User: How does a small helical binder grip a surface where greasy side chains sit beside acids and amides that are costly to strip of water? That is the problem at this site on a eukaryotic thioredoxin-like protein.

Target: MSYMLPHLHNGWQVDQAILSEEDRVVVIRFGHDWDPACMKMDEVMYSIAEKVKNFAVIYLVDITEVPDFNKMYELYDPCTVMFFFRNKHIMIDLGTGNNNKINWPLEDKQEMIDIVETVYRGARKGRGLVVSPKDYSTKYRY

Starting binder, 64 residues: PPPTPEGQALIAELERAFDRRDVRGILRVSRAVGATGDPAAKAEFGRRLIAYRRRELARSLREQ

Here is the predicted structure of the unmutated complex.
Amino acid sequence: MSYMLPHLHNGWQVDQAILSEEDRVVVIRFGHDWDPACMKMDEVMYSIAEKVKNFAVIYLVDITEVPDFNKMYELYDPCTVMFFFRNKHIMIDLGTGNNNKINWPLEDKQEMIDIVETVYRGARKGRGLVVSPKDYSTKYRY
Amino acid sequence: PPPTPEGQALIAELERAFDRRDVRGILRVSRAVGATGDPAAKAEFGRRLIAYRRRELARSLREQ
């Protein structure tokens, strides 16, 4: 489903996309379309894109093609999803200890919708950090 | 090399838009920088935009 979502091909385009949205969350999936984790995440992203279009827009970025953000956002996981609103990076407390991003393939469509909506509602109020409606701390317990 | 004089002027305008927290102004400057074809100005724009984005997140966290 990755080919069905818009791609950004350089750091300039990423910045334009983040700047262009006055009233919607910009959701960016960093990774590779061929990576199995990204394939799972992109299936969810594609399936929700129409449902969230009034408050979010979703873009895909290949981290080899666009290395500009790799060090800054520590994009070393196979799949990373980040949120921006009015040119501000929005953090989300998922219970994982990493509030900067979603760095695993979240496979539940409704959970992702709820996360995006929560980010939107908090960011509109001027918040830089929101709390996820669901606690994901068990995802990292081994 | 440094940005051209036109590029430098646009970077100065960018910093003023940051001071106003004017996202639309930042976008307008980005479009103008792109139109110059000045690769040094584009690179400087990107560096300053990332730094600004970090400052805005930090400000939001302090006010929360």
């Amino acid at each position: 489903m990755s080919y069905m979502l818009p791609h950004l091909h350089n750091g300039w385009q990423v910045d334009q996309a983040i700047l262009s949205e006055e009233d919607r969350v910009v959701v960016i999936r960093f990774g590779h379309d061929w990576d199995p984790a990204c394939m799972k995440m992109d299936e969810v992203m594609y399936s929700i894109a129409e449902k969230v279009k009034n408050f979010a827009v979703i873009y895909l970025v290949d981290i080899t093609e666009v290395p500009d953000f790799n060090k800054m956002y520590e994009l070393y996981d196979p799949c990373t999803v980040m949120f921006f609103f009015r040119n501000k990076h929005i953090m989300i407390d998922l219970g994982t200890g990493n509030n900067n991003k979603i760095n695993w393939p979240l496979e539940d469509k409704q959970e992702m919708i709820d996360i995006v909506e929560t980010v939107y509602r908090g960011a509109r109020k001027g918040r830089g950090l929101v709390v996820s409606p669901k606690d994901y701390s068990t995802k990292y317990r081994y | 090399p440094p940005p051209t004089p036109e590029g430098q002027a646009l970077i100065a305008e960018l910093e003023r838009a940051f001071d106003r927290r004017d996202v639309r102004g930042i976008l307008r400057v980005s479009r103008a920088v792109g139109a110059t074809g000045d690769p040094a100005a584009k690179a400087e724009f990107g560096r300053r935009l990332i730094a600004y984005r970090r400052r805005e997140l930090a400000r939001s966290l302090r006010e929360q």

Expert: It has to cover the hydrophobic patches while giving the polar groups partners. The starting design lays its second and third helices against a target helix bearing W12, D15, Q16 and L19, and continues past target M72, N87 and M91. None of these binders has been made or tested; all structures and binding effects are predictions. Each design is compared with the parent, the best one so far.

User: Would replacing the starting design with L49R+E56G+L57Q improve predicted binding?

Expert: No, it is a large predicted setback. All three mutations lie in helix 3. R49 keeps leucine's contacts with target D15 and L19 and adds a salt bridge to D15, while Q57 adds hydrogen bonds to target H89. Those gains may not repay the loss of two leucines and a helix-loosening glycine at 56, but the effects cannot be separated.

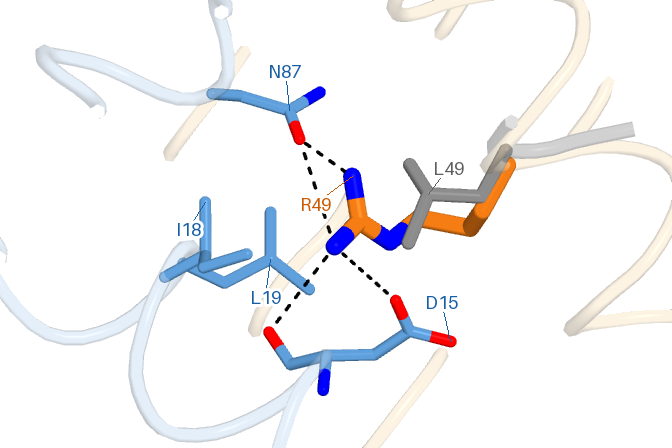
L49R beside target D15, I18, L19 and N87, with the old side chain gray, the new one orange and target residues blue. These views use one predicted model apiece and draw its polar contacts as dashes; only those that persist from model to model count as bonds in the text.

User: Could V33W+L49Y+R54Y boost modelled binding?

Expert: No, it likely reduces binding. In helix 2, V33 rests on target W12, whereas the bulkier tryptophan finds no steady contact. Y54 lies against target M72 as arginine does. Y49 adds a hydrogen bond to target N87, but binder R53 loses its salt bridge to target D15. Any of these changes could contribute.

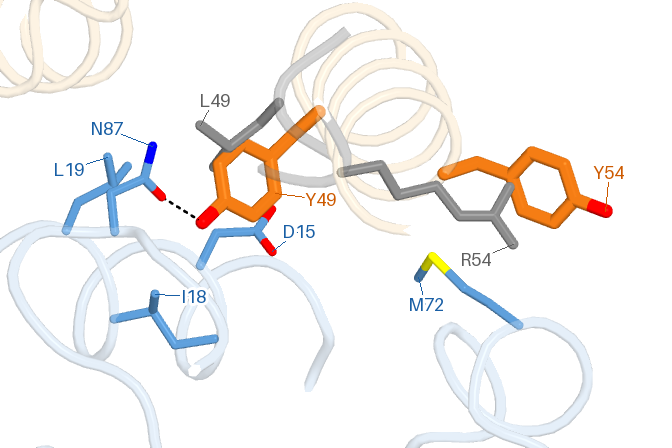
L49Y and R54Y with target D15, I18, L19, M72 and N87.

User: What is the predicted net effect of L27A+G34K+G46R?

Expert: A net gain in predicted binding, so this becomes the parent. Glycine 46 in helix 3 hardly reaches the target. Arginine there bridges target D15 and D68, lies against G11 and W12, and hydrogen-bonds to the G11 backbone. In helix 2, A27 gives up most of leucine's contact with target L19 and S20, and K34 only grazes W12. A cation between two acids is the likeliest explanation, though the mutation is not isolated.

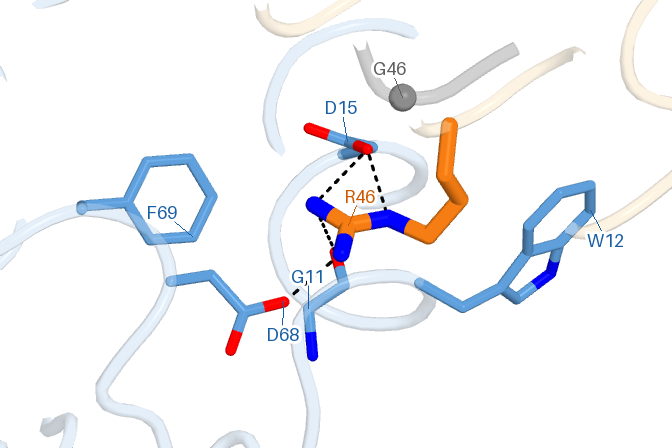
G46R among target G11, W12, D15, D68 and F69.

User: Is K42N expected to disrupt binding?

Expert: Yes, predicted binding is badly disrupted. K42, in helix 3, lies against target W12, which the shorter asparagine scarcely reaches. Lysine's long hydrocarbon stem probably helps cover the indole ring. The parent stays.

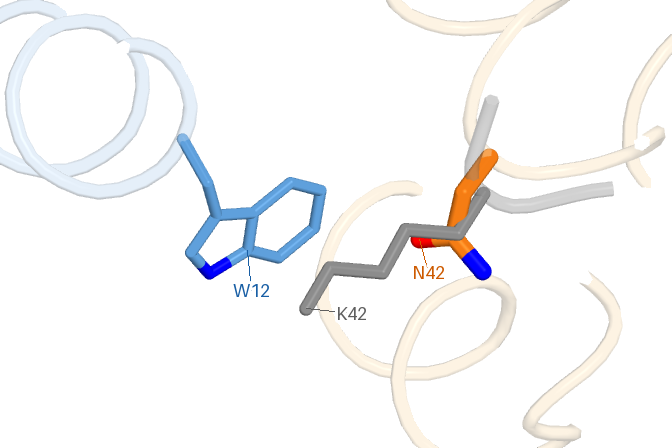
K42N next to target W12.

User: Is K42E predicted to bind less well than the parent?

Expert: Yes, less well, though the predicted loss is smaller than with asparagine. Glutamate still packs against target W12, which suggests that reach matters. It may fall short of lysine because a negative charge is a poorer neighbor for an aromatic face and the target's nearby acids.

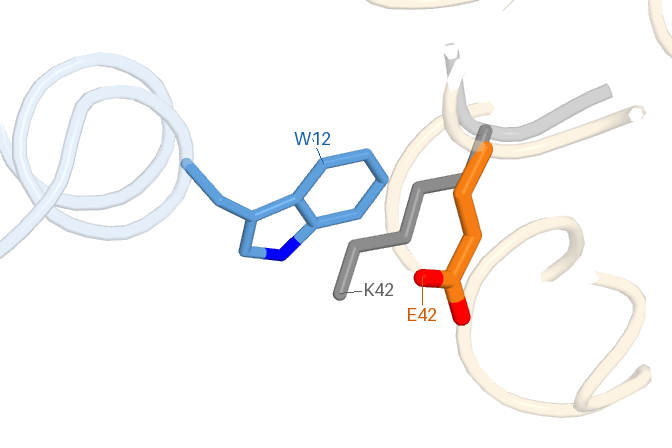
K42E next to target W12.

User: Would switching to F45Y improve the predicted interaction?

Expert: No, it is a large setback in the predictions. Both rings sit on target W12 from helix 3, so the contacts do not explain it. Possibly the added hydroxyl has no room, or is buried without a partner.

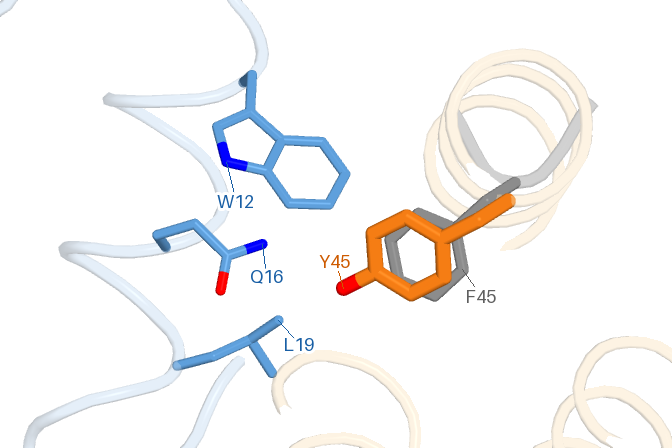
F45Y with target W12, Q16 and L19.

User: Could F45Q strengthen predicted binding?

Expert: No, it likely reduces binding sharply. Phenylalanine packs against target W12, but with glutamine the binder has no reliable placement, so new contacts cannot be read. A flexible amide is presumably a poor substitute for a hydrophobic ring here.

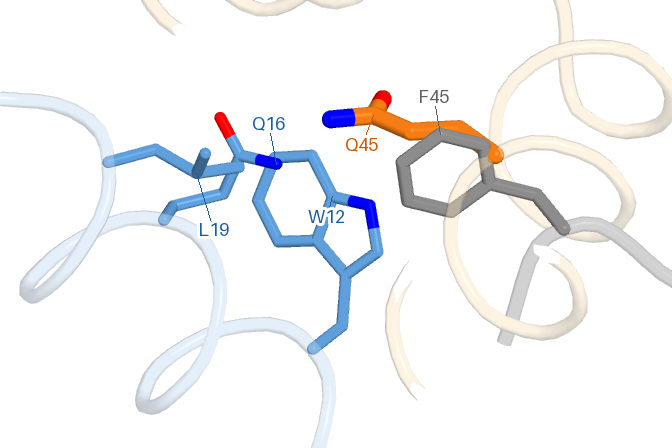
F45Q with target W12, Q16 and L19.

User: What does S30L+K34Y+L49Y do to modelled binding overall?

Expert: It gives a net loss in modelled binding. In helix 2, L30 trades serine's hydrogen bond to target Q16 for packing on W12, D15 and Q16, while Y34 remains at the fringe of W12. Y49 again hydrogen-bonds to target N87. Covering polar groups with leucine may be costly, but no single mutation can be blamed.

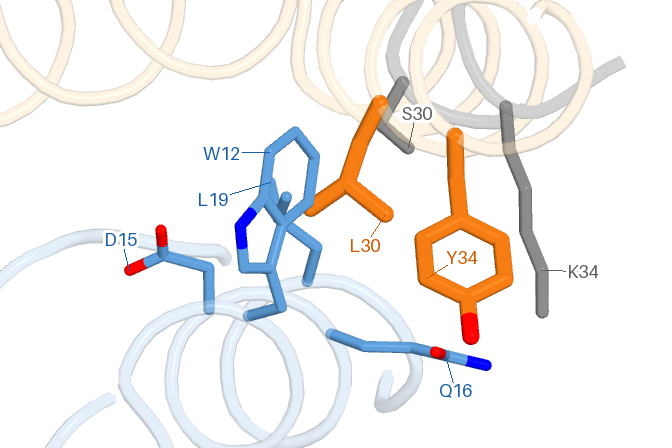
S30L and K34Y with target W12, D15, Q16 and L19.

User: Would V23E+K34D+S60L disrupt the predicted binding?

Expert: Yes, it is expected to weaken. V23 in helix 2 rests on target R86 and N87; glutamate instead hydrogen-bonds to N87 and touches K88. D34 meets target W12, and L60 in helix 3 keeps serine's contact with target M91. The contacts offer no clear cause, although two extra acids may suit this partly acidic site poorly.

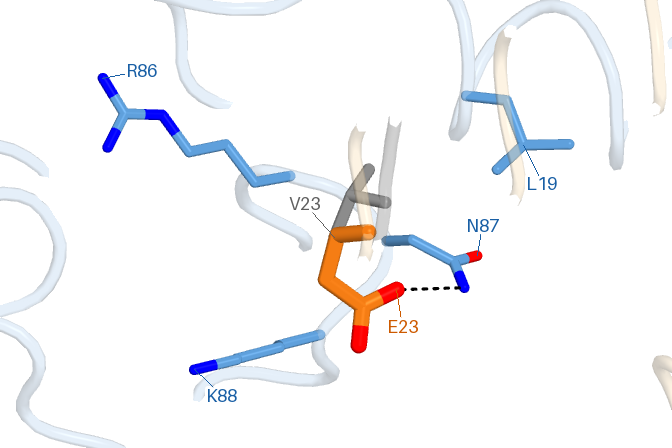
V23E with target L19, R86, N87 and K88.

User: Does L57P bind less well than the parent in the predictions?

Expert: Yes, it is predicted to bind less well. L57 packs against target Y73, while proline makes no lasting contact. The binder shifts, and its R46 and R53 lose their packing on target W12 and M72, respectively. Proline lacks a backbone NH and probably distorts helix 3.

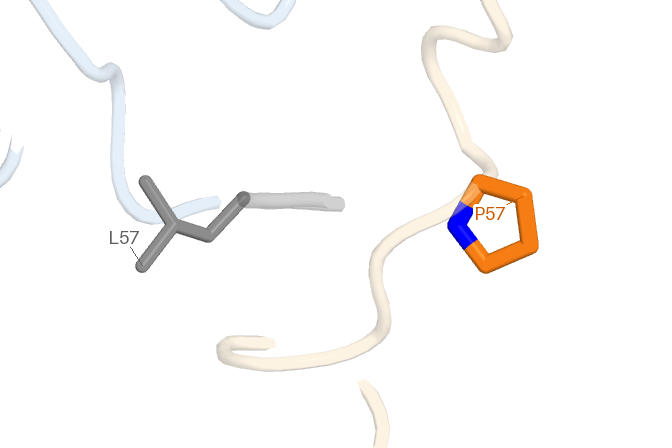
L57P, with the old binder laid onto the new pose and no target residue close enough to draw.

User: Would L57I be a predicted improvement on the parent?

Expert: No, it is a large predicted setback. Isoleucine loses target Y73 and only brushes H89, while binder R53 and S60 come off target M72 and M91. Branching next to the backbone may prevent it from reaching where leucine does, so hydrophobicity alone seems insufficient.

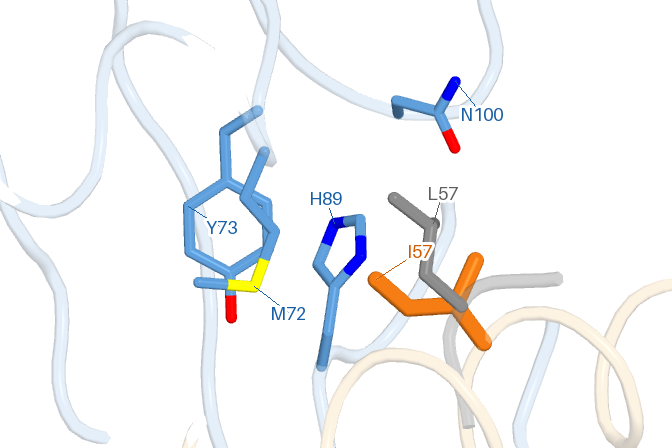
L57I with target M72, Y73, H89 and N100.

User: Could L49K boost computed binding?

Expert: No, it likely reduces binding greatly. L49 sits against target D15, so lysine might seem a natural partner, yet the variant has no dependable pose. Perhaps the position is too enclosed for a charge, or too near binder R46 and R53, which already pair with that acid.

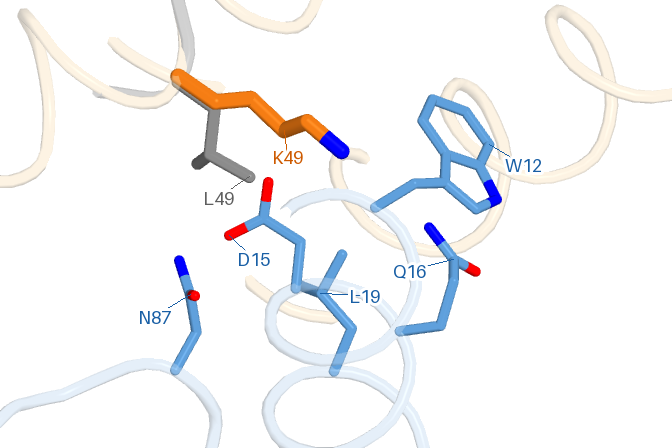
L49K laid onto the parent's pose, with target W12, D15, Q16, L19 and N87.

User: What net effect is predicted for I26E?

Expert: Essentially no net effect on predicted binding, so the parent stays. This helix 2 position exchanges packing on target L19 for a hydrogen bond to N87, and binder F45 picks up contact with L19. These gains may offset what is lost.

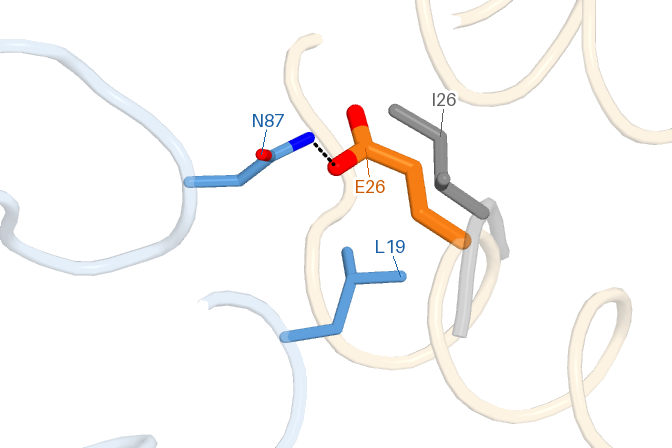
I26E with target L19 and N87.

User: Is F45L expected to disrupt binding?

Expert: Yes, predicted binding is severely disrupted. Leucine still touches target W12, but binder S30 loses its hydrogen bond to target Q16, and binder R53 leaves target M72. Alongside the tyrosine and glutamine results, this suggests that position 45 needs a flat, wholly nonpolar ring.

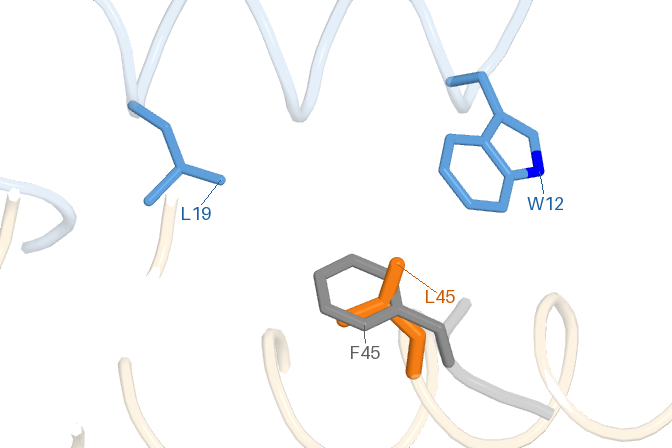
F45L with target W12 and L19.

User: Is L49Q+I50V+Q64M predicted to bind less well than the parent?

Expert: Yes, much less well in the predictions. Q49 stays against target D15 and adds a hydrogen bond to N87. Its neighbor V50, like isoleucine, only skims target M72. At the binder's tail, M64 touches target M91 and N99 but loses glutamine's hydrogen bond to N99. The cause is not isolated, though every design replacing L49 has fared worse.

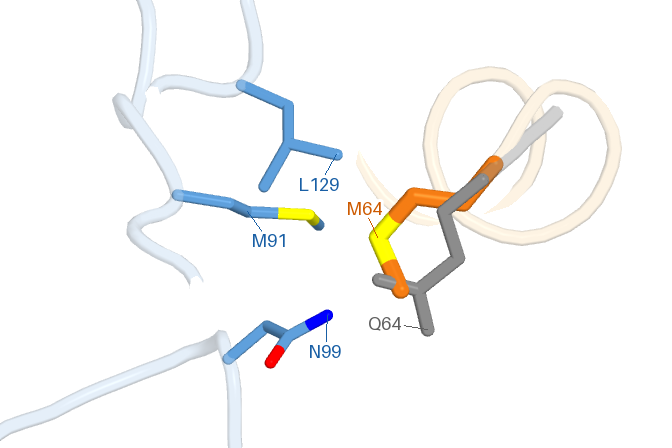
Q64M with target M91, N99 and L129.

User: Would trading the parent for K42S+R46Y+Y52F improve modelled binding?

Expert: No, it is a large setback in modelled binding. Of these helix 3 mutations, S42 nearly loses target W12, and F52 stays marginal to target N87. Y46 keeps the packing on target G11 and W12 and hydrogen-bonds to D68, but cannot form arginine's salt bridges to D15 and D68. Both the shortening at 42 and the lost charge at 46 plausibly hurt.

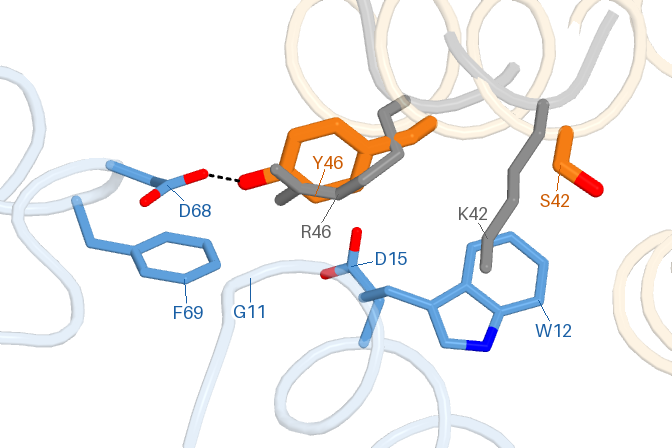
R46Y and K42S with target G11, W12, D15, D68 and F69.

User: Could S30Q boost predicted binding?

Expert: Yes, it likely boosts binding, and it becomes the parent. Serine hydrogen-bonds to target Q16; glutamine reaches from helix 2 to hydrogen-bond to the target W12 backbone while packing on W12 and Q16. Binder V33 also regains W12, although binder R46 loses its bond to the target G11 backbone. Glutamine probably suits this spot by combining leucine-like coverage with a polar tip.

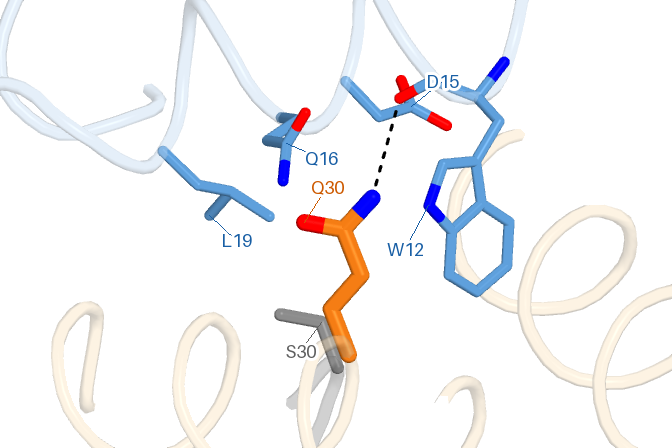
S30Q with target W12, D15, Q16 and L19.

User: Which design comes out best overall?

Expert: The one carrying L27A+S30Q+G34K+G46R. It is predicted to bind far better than the start, with a confidently modelled interface.

Final binder: PPPTPEGQALIAELERAFDRRDVRGIARVQRAVKATGDPAAKAEFRRRLIAYRRRELARSLREQ

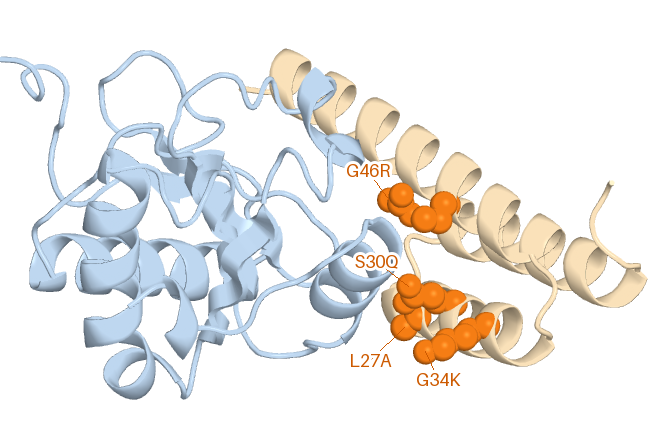
The whole final complex, with the target pale blue, the binder pale orange and side chains that differ from the start as orange spheres.

User: So what does this target want from a binder?

Expert: The predictions favor surrounding target W12 with phenylalanine at binder position 45, a long lysine at 42 and a hydrogen-bonding glutamine at 30, with V33 alongside. They favor arginine at 46, between target D15 and D68, although its evidence comes from combined mutations. Binder R53, never varied, also pairs with D15 and hydrogen-bonds to target N87. Leucine is preferred at 49, against target D15, and at 57, against target Y73. Position 26 tolerates either isoleucine or glutamate.

The predictions disfavor short or acidic side chains at 42, tyrosine, leucine or glutamine at 45, polar or charged replacements at 49, and proline or isoleucine at 57. Several designs gain a hydrogen bond or salt bridge and still fare worse, so new polar contacts look most useful when they preserve the packing around them.